# Fitting a nanobody to the aromatic face of a LiaF-like protein

A loop phenylalanine, surrounded by binder side chains, was the most distinctive residue of this site. It belonged to the target, a cell wall-active antibiotics response LiaF-like C-terminal domain-containing protein from Vallitalea. Every structure and binding outcome described here was computed rather than measured.

Target: MKKKRLLVLGAAIGGGAYYAYKKIQKMTDTFSKVVMFNSEDIKYEQDQEMEDAAVVFGNLDIDLTDIEIEDGATIKVLALFSNLTIKVPQEWKIVAEGNNKASNIEIDTSEEDEENKDITLNIEYDVRFSNINISNE

Starting nanobody: QVQLQESGGGLVQAGGSLRLSCAASGFTYPILAMGWYRQAPGKEREFVAAILSGGGTIYADSVKGRFTISRDNAKNTVYLQMNSLKPEDTAVYYCAAFTYEDGVLYRYWGQGTQVTVSS

Co-folded model of the target and the binder:
Amino acid sequence: MKKKRLLVLGAAIGGGAYYAYKKIQKMTDTFSKVVMFNSEDIKYEQDQEMEDAAVVFGNLDIDLTDIEIEDGATIKVLALFSNLTIKVPQEWKIVAEGNNKASNIEIDTSEEDEENKDITLNIEYDVRFSNINISNE
Amino acid sequence: QVQLQESGGGLVQAGGSLRLSCAASGFTYPILAMGWYRQAPGKEREFVAAILSGGGTIYADSVKGRFTISRDNAKNTVYLQMNSLKPEDTAVYYCAAFTYEDGVLYRYWGQGTQVTVSS
């Protein structure tokens, strides 16, 4: 298990921390919602607009089950050293694409009847050293 | 046996200053960030300030310009210098440390130190 393996792991984690530091310097310019060193729950109501969101050293739960969106709408999310959960309506088709480095991404949405779904949400993610769950419970 | 030891809390008049310290010991994984949170009676614990292993600092808006977080590189010790204290700063202050262990981010808490600001 050894000194060499630990050094490689440490370098990967160190690179992520340096990346997080650089991103923190600019996140308010890039994302409308920024959560750092905090836990937040965001539930969007019918008439609200989704905000691109970043979470760093924190927990962020985003509930989209009551919002109305245009077909093909996009939400951009960033997670660094964080836990992120996105809850979506069962009637949406979810297309999640992006960059993943050393993160656990779990997409637990219904795949059935995708042809019958009128609304597609695109989720563009940049996630590193994080746990991400997207679900339609 | 991971340990975070806070000190420096106490009673102070509004407008006064306090300096909190937190020493980390027993960590076998690298500490990526250390910081301070506070919890006032009947409220949720809220973020105050953090310092990253590379030296970068982050502050809650409510304390910017009044509080300064710093680190002693040799001792795994962080400090919170609190100036221009207000009664609304009254809380238990908790030290926190963040590690990334086997793919999971962990946040460790200290025991807390009481800060009371009288008017």

Numbering is sequential along each chain, not by an antibody scheme, and residues are the binder's unless labelled as the target's.

That phenylalanine, target Phe37, lay among Ala33, Tyr37, Phe47, Ala50, Ile58 and Phe98. Leu32 in CDR1 and Leu105 in CDR3 both bridged target Phe57 and Phe81. Each variant was compared with the baseline, the best design up to that point.

## 1. Pro30Tyr and Leu52Tyr

Predicted binding under Pro30Tyr and Leu52Tyr was impaired. Pro30 in CDR1 had no stable contact, while Leu52 in CDR2 rested against target Tyr21 and Phe57. The variant could not be placed reliably, leaving the cause open.

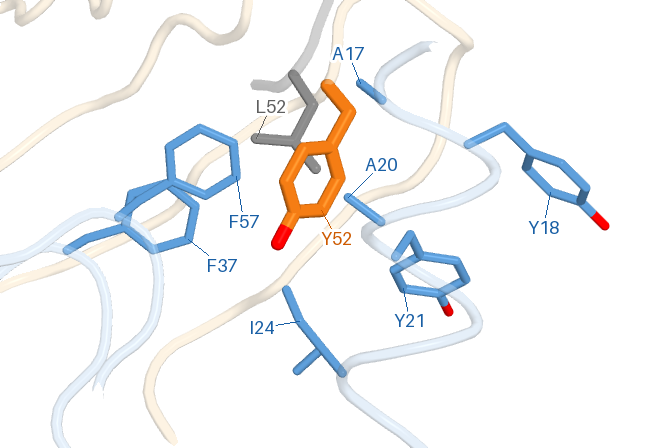
Leu52Tyr, with the old side chain gray, the new one orange, and target residues including Tyr21, Phe37 and Phe57 blue. Only one of the repeated predictions is pictured each time, with dashes for its possible hydrogen bonds; only those that persist from model to model count as bonds in the text.

## 2. Leu52Phe and Tyr100Arg

With Leu52Phe and Tyr100Arg in place, predicted binding fell. Tyr100 in CDR3 had touched target Ile13, Phe81 and Phe129 and hydrogen-bonded to the backbone of target Ala102. A charge may suit those nonpolar neighbours poorly, though no dependable arrangement emerged.

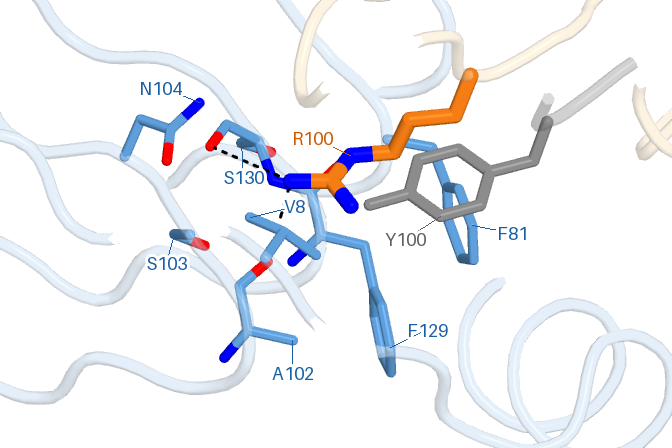
Tyr100Arg beside target Phe81, Ala102 and Phe129.

## 3. Phe98Pro, Tyr100Phe and Leu105Asn

Applied to the baseline, Phe98Pro, Tyr100Phe and Leu105Asn strongly disfavored modelled binding. Phe98 in CDR3 had spanned target Phe37 and Phe57. Removing its ring while making position 105 polar plausibly cost hydrophobic packing, but the new contacts were uncertain.

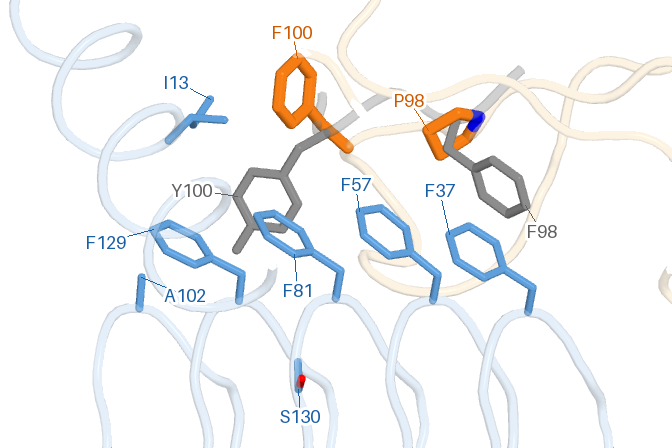
Tyr100Phe and Phe98Pro overlaid on the earlier pose, with target Phe37, Phe57 and Phe81.

## 4. Gly56Tyr, Phe98Leu and Tyr100Met

The Gly56Tyr, Phe98Leu and Tyr100Met variant's predicted engagement faded sharply. Gly56 in CDR2 had only grazed target Tyr21. No clear complex resulted, perhaps because both CDR3 rings facing the target's phenylalanines were gone.

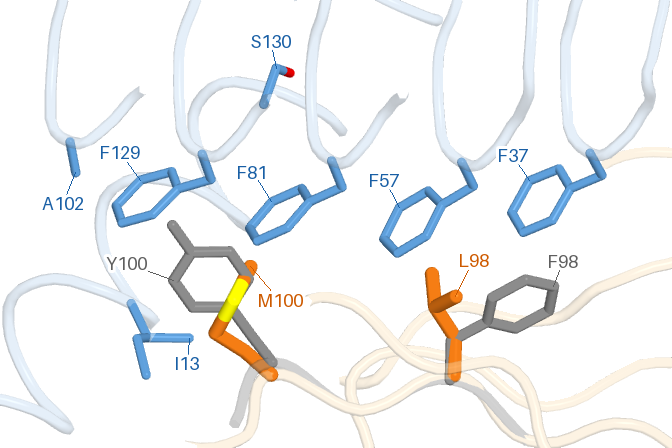
Tyr100Met and Phe98Leu overlaid on the earlier pose, with target Phe37, Phe57 and Phe129.

## 5. Gly55Trp and Leu105Pro

Computed binding under Gly55Trp and Leu105Pro improved, making this the baseline. The binder shifted: Pro105 kept target Phe81 but traded target Phe57 for Ser82 and Asn83, and Ile58 reached target Tyr21. Trp55 in CDR2 found no lasting partner. Proline may have stiffened CDR3 usefully, but neither swap was tested alone.

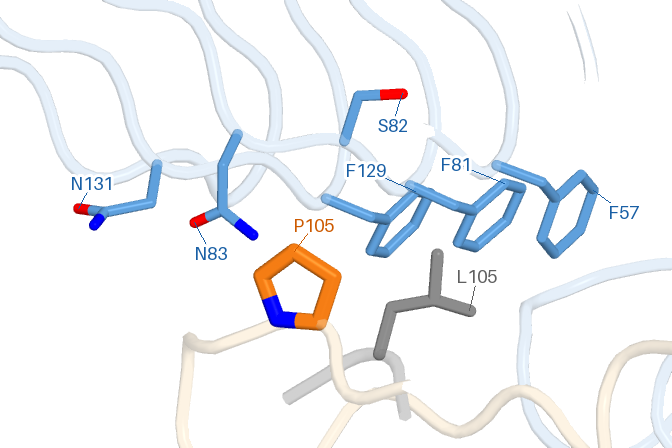
Leu105Pro beside target Phe57, Phe81, Ser82 and Asn83.

## 6. Leu32Phe and Gly56Ala

With Leu32Phe and Gly56Ala, predicted binding stayed about level, and the baseline stood. Phe32 kept target Phe81 but lost target Phe57, and Ala56 made no consistent contact. As the binder moved, new packing against target Ala102 and Asn131 perhaps offset losses, including Arg107's hydrogen bond to target Ser39.

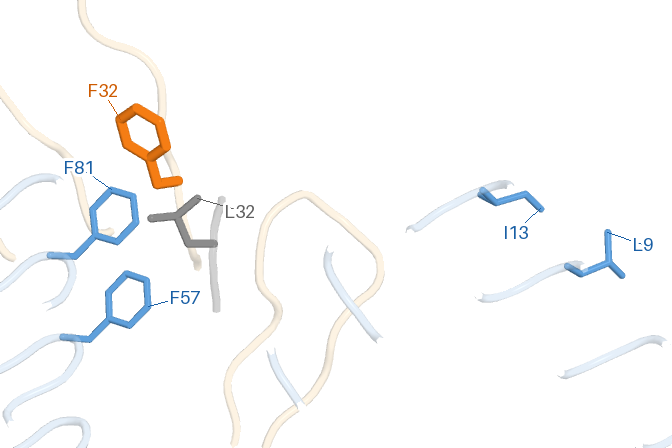
Leu32Phe beside target Ile13, Phe57 and Phe81.

## 7. Pro30Tyr and Val104Asn

Pro30Tyr and Val104Asn favored modelled binding and were carried forward. Neither old residue had held the target. In a shifted pose, Tyr30 lay against target Gly10, and Asn104 in CDR3 hydrogen-bonded to target Asn131, which valine's side chain cannot do. Either contact could have helped.

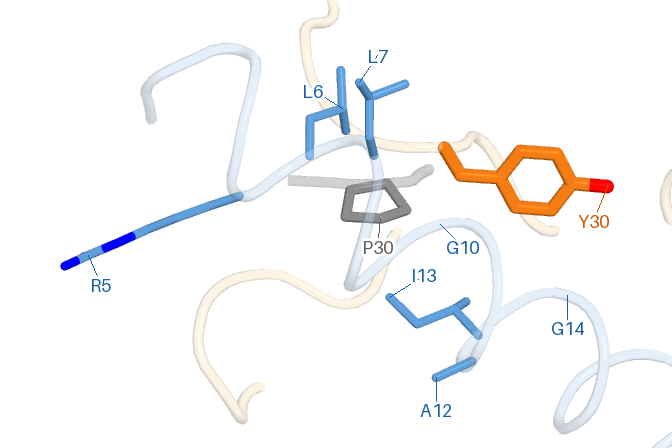
Pro30Tyr beside target Gly10 and Ile13.

## 8. Leu52Met and Phe98Val

The Leu52Met and Phe98Val variant's expected engagement weakened greatly. Both old residues had pressed against target Phe37 and Phe57. Valine may have been too short to replace the ring, although the new geometry was unresolved.

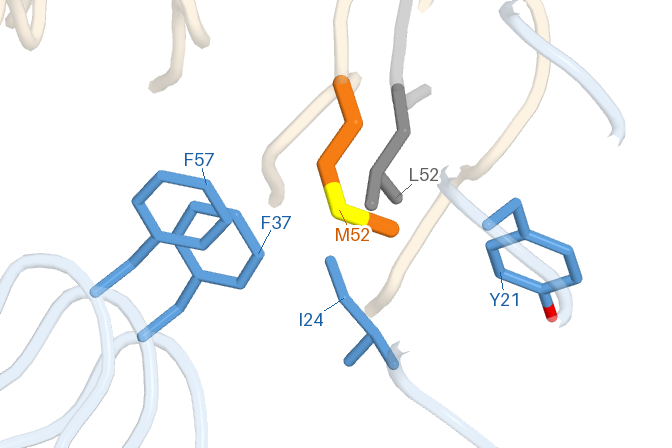
Leu52Met beside target Tyr21, Phe37 and Phe57.

## 9. Leu52Tyr, Gly54Val and Tyr100Phe

Predicted binding under Leu52Tyr, Gly54Val and Tyr100Phe improved, and all three joined the baseline. Tyr52 kept target Phe37 and exchanged target Phe57 for the target's helical Tyr21 and Ile24. Val54 in CDR2 had no regular partner. Phe100 retained target Phe81 and Phe129 but lost target Ile13 and the backbone hydrogen bond.

Tyr30 and Tyr52, unfavorable together in variant 1, were now both present, suggesting that their value depended on the surrounding sequence.

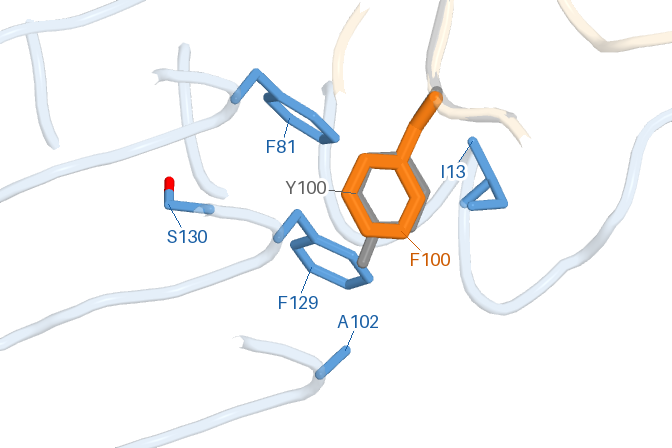
Tyr100Phe beside target Phe81, Ala102 and Phe129.

## 10. Ala50Phe and Phe100Tyr

With Ala50Phe and Phe100Tyr in place, computed binding fell steeply. Ala50 in CDR2 had sat directly against target Phe37. A bulky ring probably crowded that pocket, though there was no trustworthy pose to confirm it.

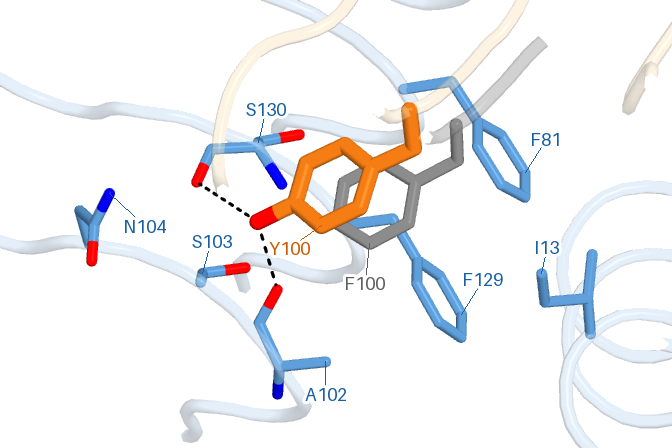
Phe100Tyr beside target Phe81, Ala102 and Phe129.

## 11. Ala33Lys, Phe100Asp and Pro105Tyr

Applied to the baseline, Ala33Lys, Phe100Asp and Pro105Tyr heavily disfavored predicted binding. Ala33 in CDR1 had met target Phe37 and Phe57, while the other two touched target Phe81. The variant found no convincing placement, possibly because burying charges against nonpolar rings is costly.

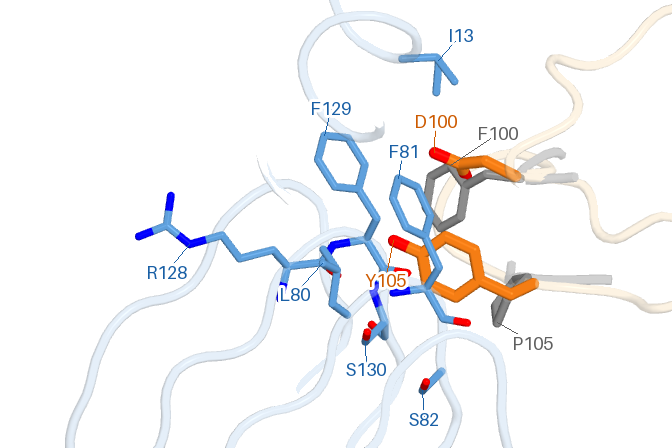
Pro105Tyr and Phe100Asp overlaid on the earlier pose, with target Phe81, Ser82 and Phe129.

## 12. Tyr30Ser, Phe100Trp and Pro105Leu

The Tyr30Ser, Phe100Trp and Pro105Leu variant's modelled engagement faded. The binder moved, and Ser30 merely brushed target Arg5 and Leu7, whereas Tyr30 had by now rested on target Ile13. Trp100 added target Ser130, and Leu105 exchanged target Ser82 for Phe57. New hydrogen bonds also formed elsewhere, so the contacts did not readily explain the decline.

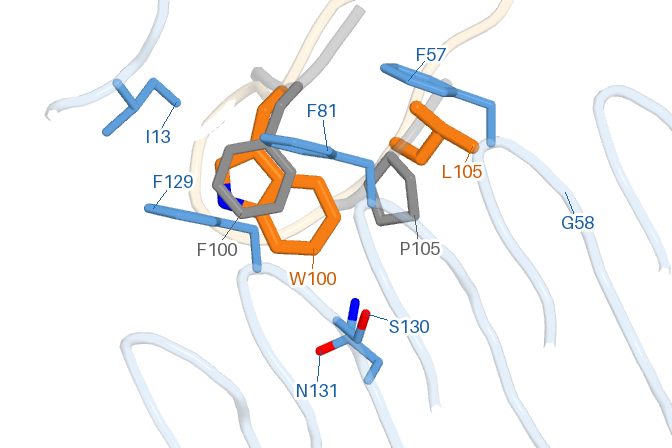
Phe100Trp and Pro105Leu beside target Phe57, Phe81 and Phe129.

## 13. Ile58Phe, Phe98Ile and Phe100Tyr

Predicted binding under Ile58Phe, Phe98Ile and Phe100Tyr was severely impaired. Ile58 in CDR2 had contacted target Met36 and, like Phe98, target Phe37. Reshaping two walls of that pocket may have spoiled its fit, but the new interface was undefined.

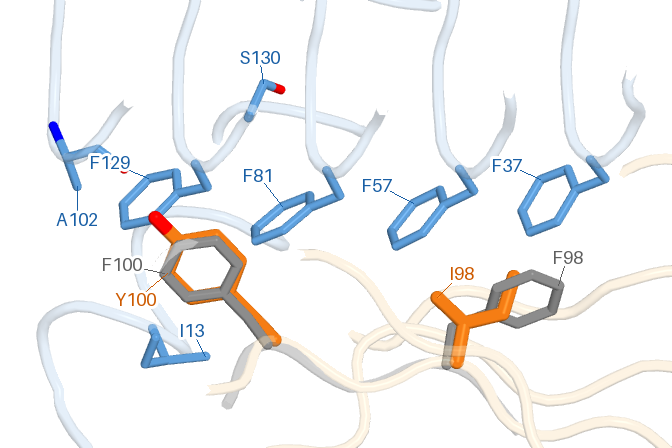
Phe100Tyr and Phe98Ile overlaid on the earlier pose, with target Phe37, Phe57 and Phe81.

## 14. Tyr30Leu and Phe100Met

With Tyr30Leu and Phe100Met, expected binding dropped sharply. The old rings had covered target Ile13, Phe81 and Phe129. Aliphatic replacements may have matched that surface less well, although their contacts could not be established.

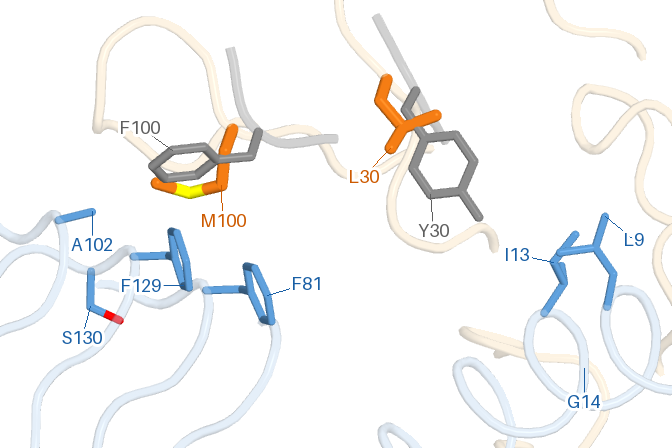
Phe100Met and Tyr30Leu beside target Ile13, Phe81 and Phe129.

## 15. Ile58Val and Phe100Tyr

Ile58Val and Phe100Tyr were predicted to be roughly binding-neutral and were not kept. Val58 preserved the packing against target Met36 and Phe37. Tyr100 regained the hydrogen bond to target Ala102's backbone, apparently without net benefit in this pairing.

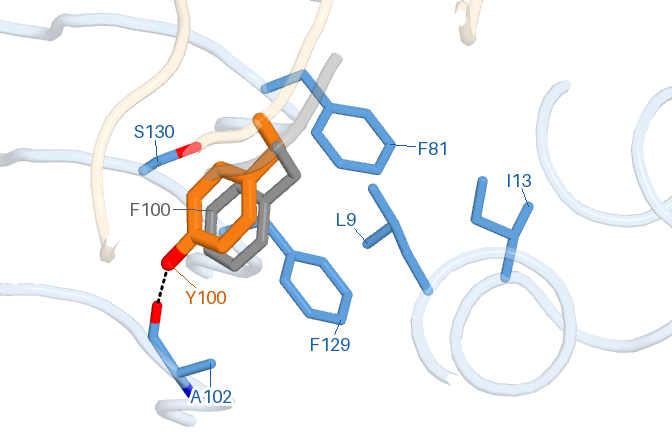
Phe100Tyr with target Ile13, Phe81, Ala102 and Phe129.

## 16. Trp55Gly and Phe100Tyr

The Trp55Gly and Phe100Tyr variant's computed engagement weakened greatly. In the baseline, Trp55 had come to lie against the target's helical Tyr18 and Tyr21. Glycine lost both, although Val54 reached target Tyr18 and Tyr100 added target Ile13 and Ala102. Since Tyr100 was tolerated in variant 15, the missing tryptophan was the likelier cause.

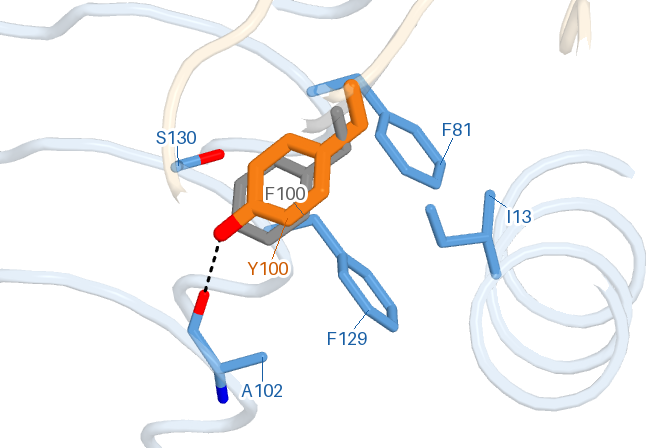
Phe100Tyr among target Ile13, Phe81 and Phe129.

## 17. Leu32Asp and Ser53Gly

Modelled binding under Leu32Asp and Ser53Gly was greatly impaired. The pose changed, and Asp32 lost target Ile13 while remaining against target Phe57 and Phe81, probably a poor setting for a carboxylate. Position 53 in CDR2 went from skimming target Tyr21 to skimming target Ala17.

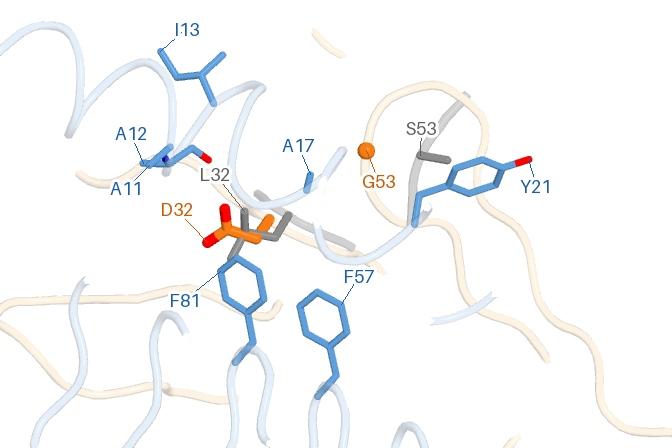
Leu32Asp and Ser53Gly beside target Ile13, Ala17, Phe57 and Phe81.

## 18. Tyr52Ser, Phe98Leu and Phe100Tyr

With Tyr52Ser, Phe98Leu and Phe100Tyr in place, predicted binding fell far below the baseline. Tyr52 and Phe98 had both flanked target Phe37. Smaller side chains plausibly left it less enclosed, though the variant's position was uncertain.

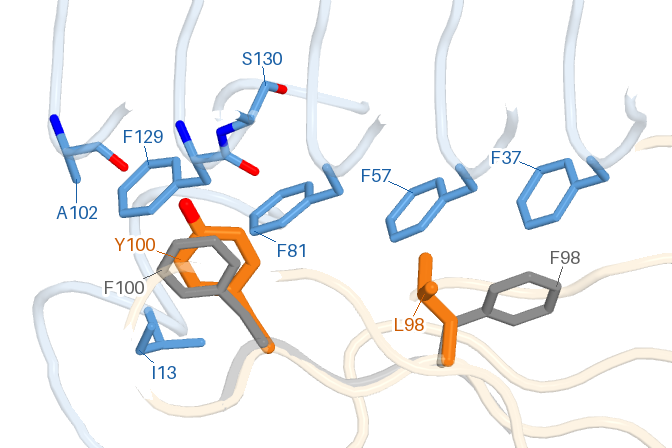
Phe100Tyr and Phe98Leu overlaid on the earlier pose, with target Phe37, Phe57 and Phe129.

## What this target wants from a binder

Variant 9 was the best overall, with predicted binding far better than the start and a moderately confident interface. It carried Pro30Tyr, Leu52Tyr, Gly54Val, Gly55Trp, Tyr100Phe, Val104Asn and Leu105Pro.

Final nanobody: QVQLQESGGGLVQAGGSLRLSCAASGFTYYILAMGWYRQAPGKEREFVAAIYSVWGTIYADSVKGRFTISRDNAKNTVYLQMNSLKPEDTAVYYCAAFTFEDGNPYRYWGQGTQVTVSS

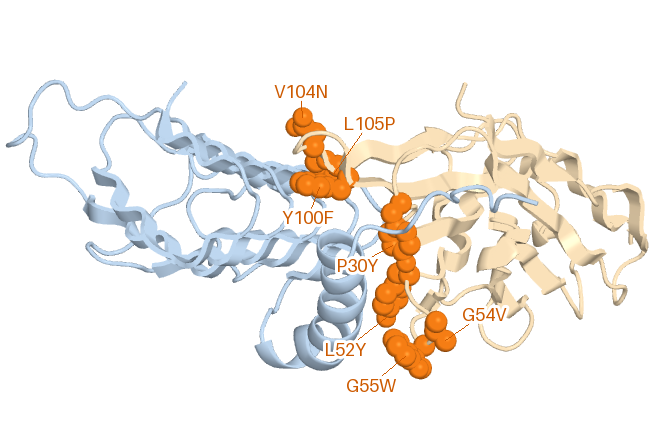
The final complex, with the target pale blue, the binder pale orange and side chains changed from the start as orange spheres.

The predictions favored a snug pocket around target Phe37: small Ala33 and Ala50, aromatic Phe98, isoleucine or valine at 58, and framework Phe47 and Tyr37, the latter hydrogen-bonding to the target backbone. They also favored hydrophobic Leu32 against target Phe57 and Phe81, and phenylalanine or tyrosine at 100 against target Phe81 and Phe129.

At the rim, the preferred model placed aromatic Tyr30, Tyr52 and Trp55 along the target's helical residues, Pro105 against target Phe81 and Ser82, and polar Asn104 opposite target Asn131.

The predictions disfavored every variant that replaced Phe98, enlarged Ala50, removed Trp55 or put a charge at 32, 33 or 100. Because those swaps always came with others, each warning remains an inference.